# Paired edits to a nanobody against a YdhG-like protein

The target was a YdhG-like domain-containing protein from the Terrabacteria group.

Target sequence: MEVDDYISSYPGEIQEILQEVRRRIHEAVPGAGEKTSYRIPTFTLDGKYFVYMAAWKKHLSVYPVPAGMEQELAPYLAAKGTLRFMFDKPIPYELIAEVAKRLAGNRR

Starting nanobody, numbered sequentially: QVQLVESGGGLVRTGGSLRLSCAASGSDALFLKWKWYRQAPGLQREWIATIEFGAPPKYASSVEGRFTGSRENEETVYLYLNNLEPEDTAVYYCEVTDPMTGRNYWGQGTQVTVSS

Predicted structure:
């Protein structure tokens, strides 16, 4: 399953959120690739995954949680290793991009 | 180590409904594979539902159309029990499989009793 197929399976408003996150990750991490792992979008650098996202009924989750951003991420911490962003609240796209950038830097 | 806690059981009349839940802790829950089982008095434990992330739930024929499983976040699954019959009386268990170790974990069970 491709990332496009995953996103197209959701309602239009959720598709827009997922496409924006996807776009911000690629802008923040030049050279990132994509694949579907565990049936969710996964972003890769040099063949190794560094961040993935999933849409749930009421929220977007991003995994894993990077070290060193504890203050900024505290409002979004959820289940172990999970950042949770509710769809009925503004999605902090710049923060998510910074998370992706941090996680990609930890791989290199 | 995964810890599971089922809840939501109780006494209900024929035709009634209940929502069971199973909450996991102690591990990264995203990757767990979830199943529901039940055991009626004097019978063997019976598989009734499998809930996989990113796929439609699967059901035993005995409950299909009446029971609905869902996973609405990383750490919790639900089983909606509708149109209950006395034959649905059982202890309901959730089970997870950790794909990293292949180990299975079980909850304590929650009693569902359906009266005529």
């Amino acid at each position: 399953m491709e990332v496009d197929d995953y996103i197209s399976s959701y309602p239009g408003e959720i598709q827009e959120i997922l496409q924006e996150v996807r776009r911000r990750i690629h802008e923040a991490v030049p050279g990132a690739g994509e694949k579907t792992s565990y049936r969710i979008p996964t972003f890769t650098l040099d063949g190794k995954y560094f961040v993935y996202m999933a849409a749930w009924k009421k929220h977007l989750s991003v995994y894993p949680v990077p070290a060193g951003m504890e203050q900024e991420l505290a409002p979004y911490l959820a289940a172990k290793g999970t950042l949770r962003f509710m769809f009925d609240k503004p999605i902090p796209y710049e923060l998510i991009a910074e998370v992706a950038k941090r996680l990609a830097g930890n791989r290199r | 180590q995964v810890q599971l806690v089922e809840s939501g059981g109780g006494l209900v009349r024929t035709g009634g409904s209940l929502r069971l839940s199973c909450a996991a802790s102690g591990s990264d829950a995203l990757f767990l594979k979830w199943k529901w089982y039940r055991q009626a008095p004097g019978l063997q434990r019976e598989w009734i539902a499998t809930i996989e992330f990113g796929a439609p739930p699967k059901y035993a024929s005995s409950v299909e159309g009446r029971f609905t499983g869902s996973r609405e976040n990383e750490e919790t699954v639900y089983l909606y029990l509708n149109n209950l019959e006395p034959e649905d009386t059982a202890v309901y268990y959730c089970e997870v499989t950790d794909p990293m170790t292949g180990r299975n974990y079980w909850g304590q069970g929650t009693q569902v009793t359906v009266s005529s």

All structures and binding effects described here were computed, not measured.

## K33P/F53L

K33P/F53L was predicted to weaken binding. In the parent sequence, binder F53 in CDR2 lay against target I40 and W56, while K33 in CDR1 made no lasting contact. The variant could not be placed reliably, so contacts offered no explanation.

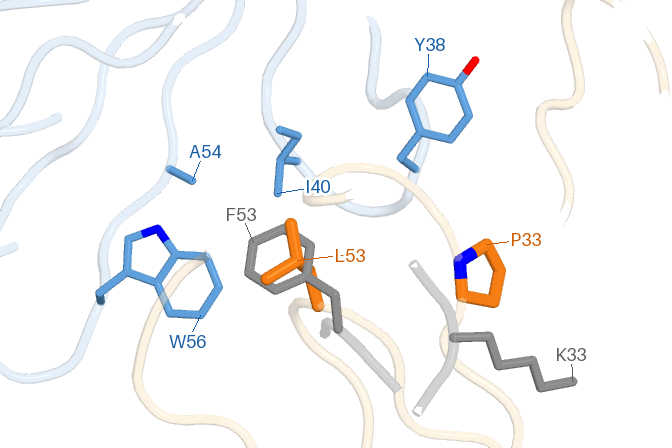
Binder K33P/F53L near target Y38, I40, A54 and W56, with old side chains gray, new ones orange and target residues blue. These views use one predicted model apiece and draw its polar contacts as dashes; the text counts only contacts that most of the models share.

## S27R/L30I

The predicted effect of S27R/L30I, both in CDR1, was negative. Binder S27 had grazed target K80, and L30 had rested on target Y63. Arginine may have repelled the lysine, but no dependable binding geometry emerged to support this.

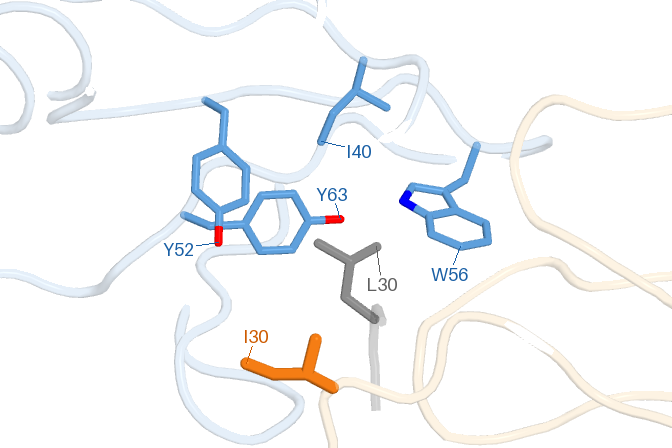
Binder L30I, superimposed on the parent pose, with target I40, Y52, W56 and Y63.

## D28Y/F53Y

D28Y/F53Y was predicted to strengthen binding and became the parent sequence. Binder Y53 kept the packing on target I40 and W56, extended it to Y6 and R39, and hydrogen-bonded to target Y6, Y10 and the A55 backbone. Tyrosine adds a hydroxyl to the ring, which suits a hydrophobic site bordered by polar groups. In CDR1, Y28 only brushed target K80, while binder P99 gained contact with target Y38. The contacts pointed to Y53, although neither edit was tested alone.

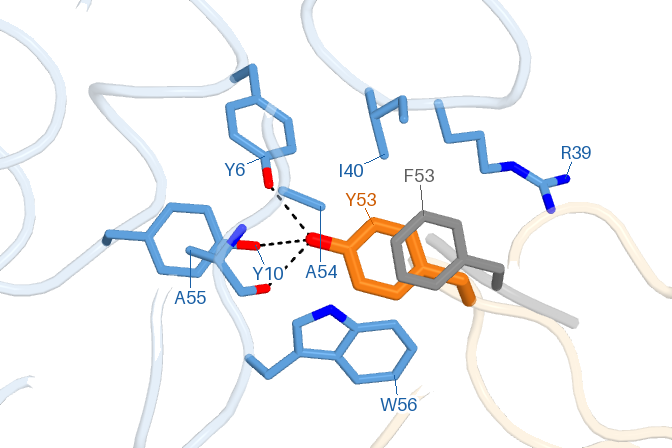
Binder F53Y with target Y6, Y10, R39, I40, A55 and W56.

## F31I/A55E

With F31I/A55E, the modelled interface deteriorated. Binder F31 in CDR1 had packed against target Y38 and Y52, whereas isoleucine held neither. E55 in CDR2 formed a salt bridge with target R39, which apparently did not make up for the lost aromatic packing.

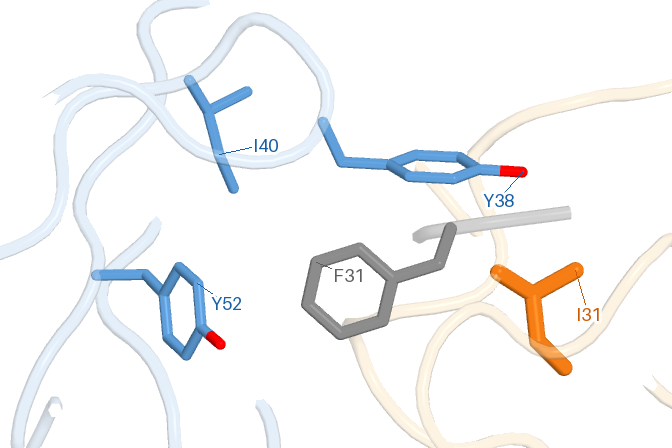
Binder F31I with target Y38, I40 and Y52.

## Y53E/G54K

Y53E/G54K was predicted to impair binding severely. Binder E53 lost the tyrosine's hydrogen bonds and only skimmed target R39 and W56, plausibly because a carboxylate is costly to bury against hydrophobic side chains. A hydrogen bond from binder K54 to target S9 did not offset the loss.

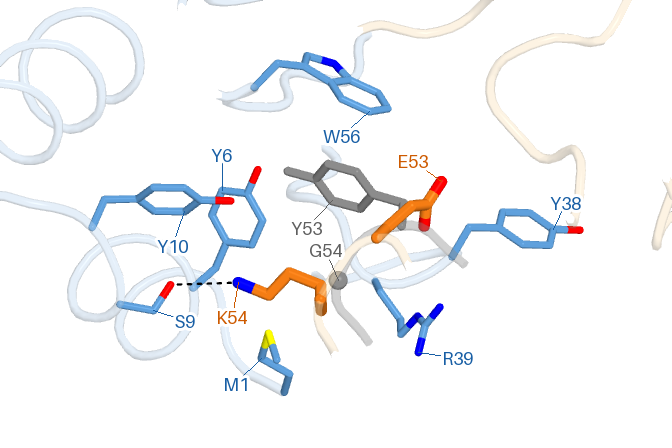
Binder Y53E/G54K with target Y6, S9, Y10, R39 and W56.

## S27N/Y53M

S27N/Y53M had a strongly negative predicted effect. Binder N27 settled against target K80, and M53 kept contact with target I40 and W56 while making a backbone hydrogen bond to R39. The tyrosine's polar network was gone, suggesting that hydrophobic bulk was insufficient here.

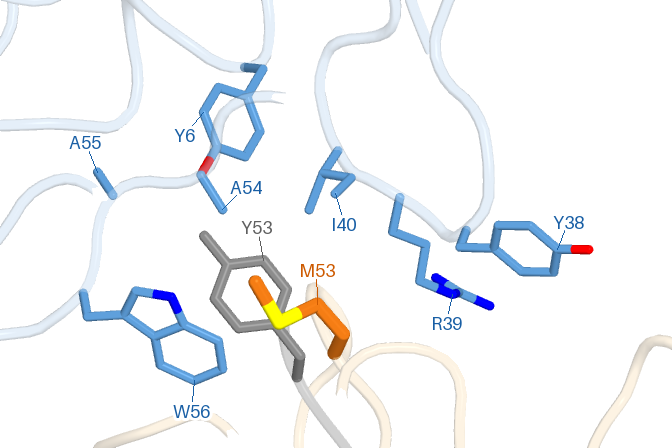
Binder Y53M with target Y6, R39, I40 and W56.

## L30R/F31G

L30R/F31G was predicted to weaken binding greatly. Binder R30 retained target Y63 but lost I40, and G31, lacking a side chain, gave up target Y38 and Y52. Both edits probably thinned the hydrophobic face of CDR1, despite new packing by binder A55 and M100.

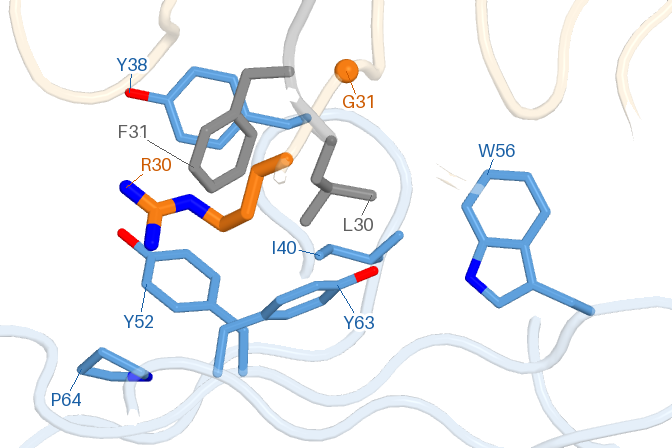
Binder L30R/F31G with target Y38, I40, Y52 and Y63.

## Y53I/M100F

The modelled interface deteriorated sharply with Y53I/M100F. Binder I53 still met target I40 and W56, but its side chain could form no hydrogen bonds. In CDR3, F100 lay on target Y38 as methionine had, while binder E75 and P99 lost packing contacts.

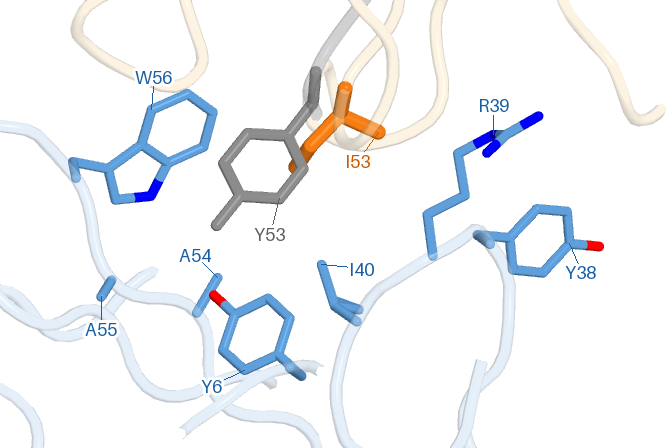
Binder Y53I with target Y6, R39, I40 and W56.

## Y53I/M100R

Y53I/M100R was also predicted to impair binding greatly. Binder R100 kept the contact with target Y38, and I53 again reached only target I40 and W56. Similar results with such different residues at binder position 100 implicated the shared loss of Y53.

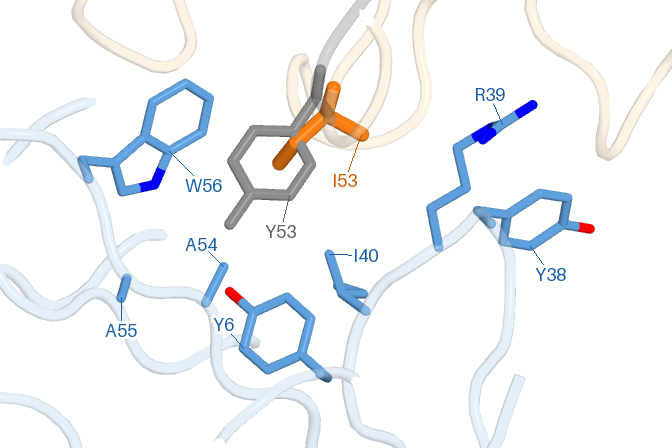
Binder Y53I beside target Y6, Y38, I40 and W56.

## F31L/A55E

For F31L/A55E, the predicted effect was strongly negative. Binder L31 did not maintain the ring's contacts with target Y38 and Y52. Binder E55 paired with target R39, but binder E52 lost its own salt bridge to that arginine, so the glutamates may have competed. Framework E74 also traded a hydrogen bond to target W56 for one to H59.

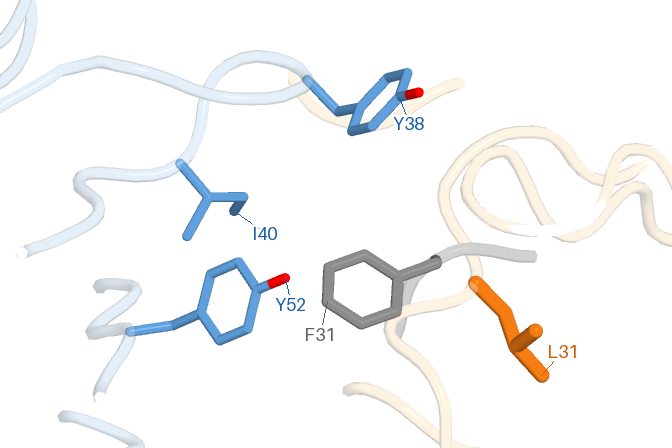
Binder F31L with target Y38, I40 and Y52.

## G26T/F31L

G26T/F31L was predicted to weaken binding. In CDR1, T26 lost a marginal contact with target K80, and L31 only grazed target Y38 and I40. Leucine again seemed a poor substitute for a broad, flat ring against the target's tyrosines.

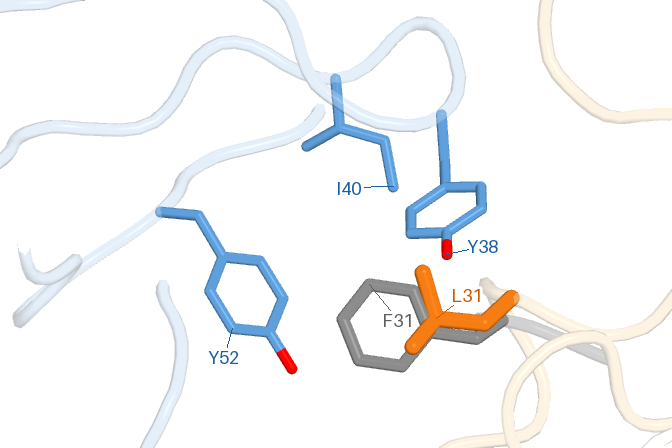
Binder F31L beside target Y38, I40 and Y52.

## G26H/Y53I

G26H/Y53I was predicted to weaken binding substantially. Binder G26 had lain at the edge of the interface, near target K80. Removal of the Y53 hydrogen bonds was a plausible cause, but the variant's placement was too uncertain to assign contacts.

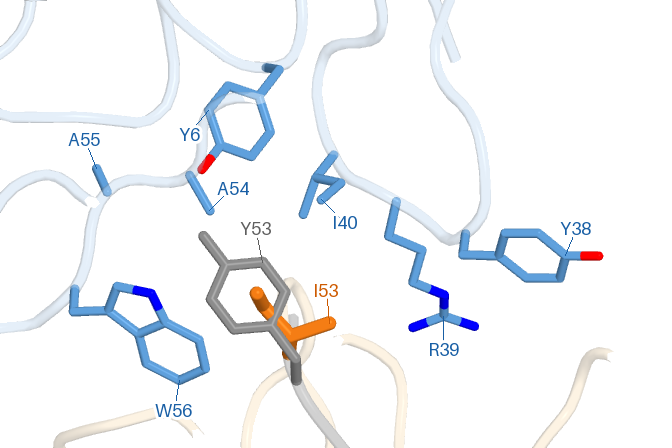
Binder Y53I near target Y6, R39, I40 and W56.

## S27T/L30N

The modelled interface deteriorated with S27T/L30N. Binder T27, like serine, made only glancing contact with target K80. Binder N30 stayed on target Y63 but lost I40, consistent with a polar amide suiting this nonpolar patch less well than leucine.

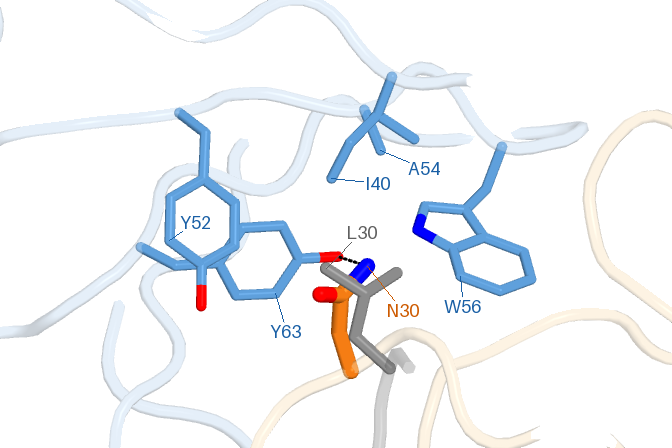
Binder L30N with target I40, Y52, W56 and Y63.

## S27T/Y28F

S27T/Y28F was predicted to improve binding and became the new parent sequence. Whereas binder Y28 had merely brushed target K80, F28 packed against target Y63 and G81, and binder F31 additionally reached target I40. Removing the hydroxyl may have let the ring settle into a less solvated position. Binder T27 remained peripheral, so F28 was the likelier contributor, though its effect was not isolated.

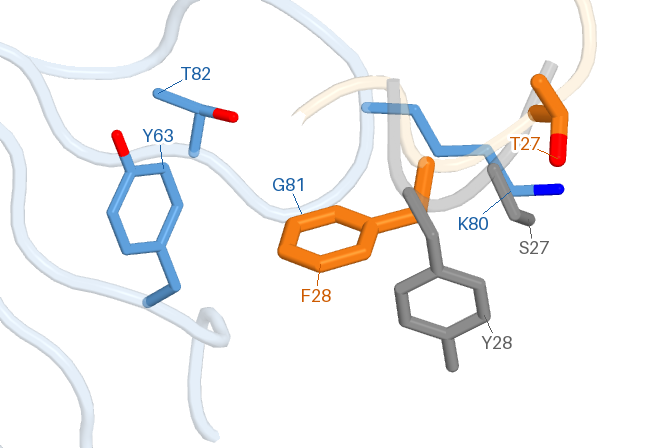
Binder S27T/Y28F with target Y63, K80, G81 and T82.

## G26L/Y53F

The predicted effect of G26L/Y53F was strongly negative. With no reliable pose, the cause remained open. Binder F53 lacked the hydroxyl suited to bonding with target Y6 and Y10, and replacing the flexible G26 may also have strained CDR1.

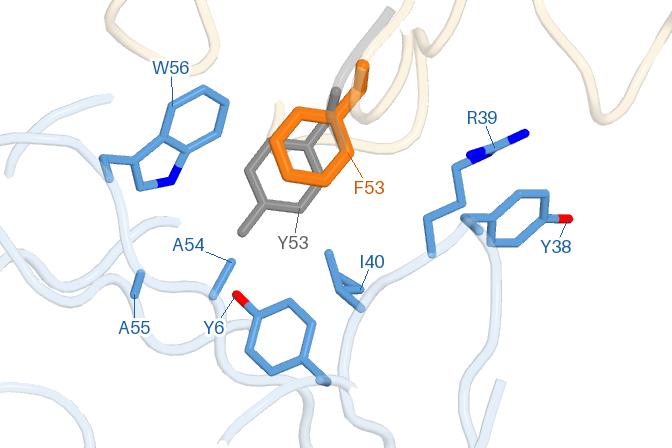
Binder Y53F with target Y6, I40, A55 and W56.

## F28L/F31Y

With F28L/F31Y, the modelled interface deteriorated markedly. Binder L28 kept target Y63 but lost G81, and binder Y31 kept target Y38 and I40 but lost Y52. Despite added packing elsewhere, leucine may have been too small at one site, or the hydroxyl poorly accommodated at the other.

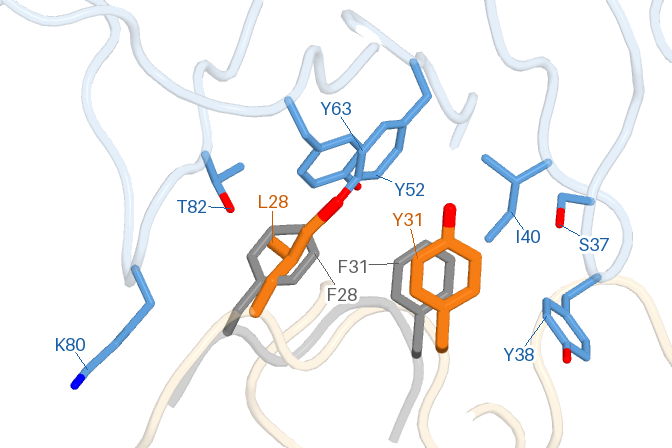
Binder F28L/F31Y with target Y38, I40, Y52, Y63 and K80.

## L30G/P99G

L30G/P99G was predicted to impair binding severely. Binder G30 lost target I40 and Y63, and G99 in CDR3 lost a faint contact with target Y38. Binder F28 and F31 also slipped off target G81 and Y38, respectively, suggesting that the glycines loosened the loops.

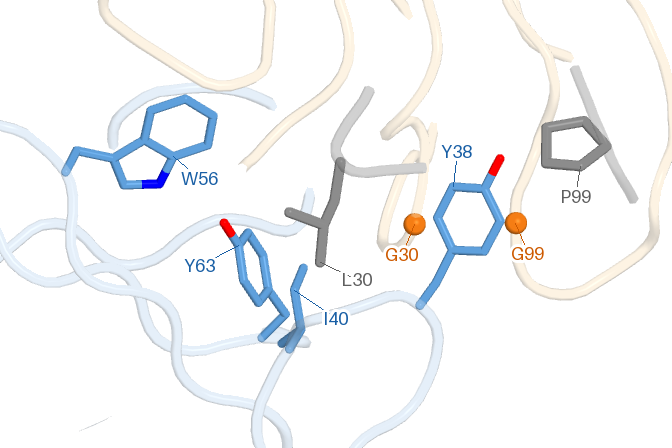
Binder L30G/P99G with target Y38, I40, W56 and Y63.

## T27S/E52Y

T27S/E52Y was predicted to weaken binding greatly. Binder position 27 stayed in light contact with target K80. In CDR2, tyrosine abolished the salt bridge from E52 to target R39 and found no stable partner, making the lost charge pair the more probable cause.

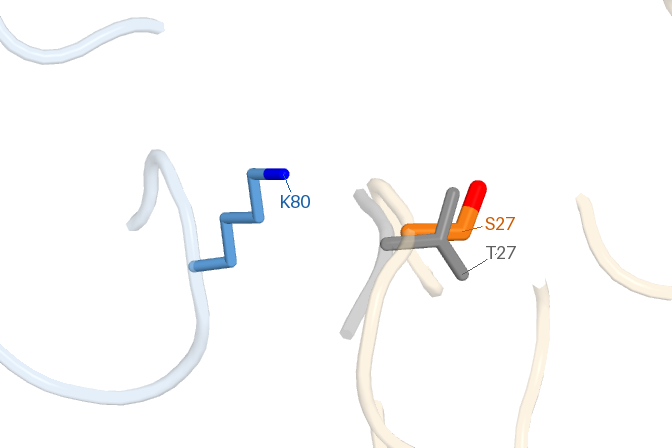
Binder T27S with target K80.

## The design carrying S27T/D28F/F53Y

The best design came from D28Y/F53Y followed by S27T/Y28F. It was predicted to bind far better than the starting nanobody, with moderate confidence in the modelled interface.

Final sequence: QVQLVESGGGLVRTGGSLRLSCAASGTFALFLKWKWYRQAPGLQREWIATIEYGAPPKYASSVEGRFTGSRENEETVYLYLNNLEPEDTAVYYCEVTDPMTGRNYWGQGTQVTVSS

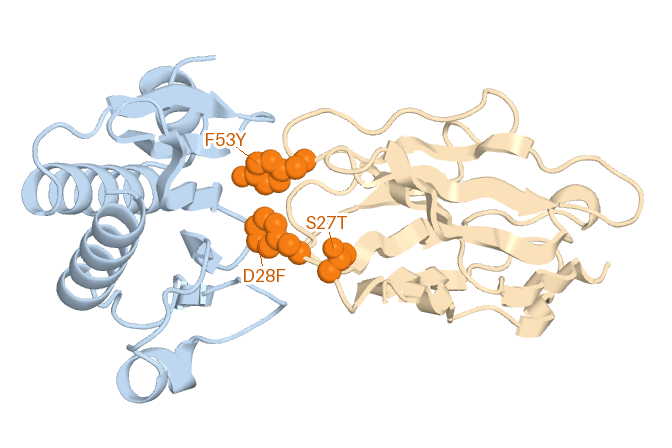
The final complex, with the target pale blue, the binder pale orange and the side chains changed by S27T/D28F/F53Y as orange spheres.

The predictions favored a hydrophobic CDR1 face, with binder F28 on target Y63 and G81, L30 on target I40 and Y63, and F31 on target Y38, I40 and Y52. In CDR2, they favored an acidic residue at position 52 opposite target R39, and a tyrosine at 53 that both packed on target I40 and W56 and hydrogen-bonded to target Y6, Y10 and the A55 backbone.

Framework residues, which were never varied, completed the interface. Binder R71 lay on target W56, binder E74 hydrogen-bonded to target W56, S61 and Y63, and binder E74 and E75 formed salt bridges with target R84.

Because edits came in pairs, these preferences remained inferences. The predictions disfavored variants that replaced binder Y53, even with phenylalanine, removed the charge at 52, exchanged the leucine at 30, made 28 aliphatic, or put an aliphatic residue, glycine or tyrosine in place of F31.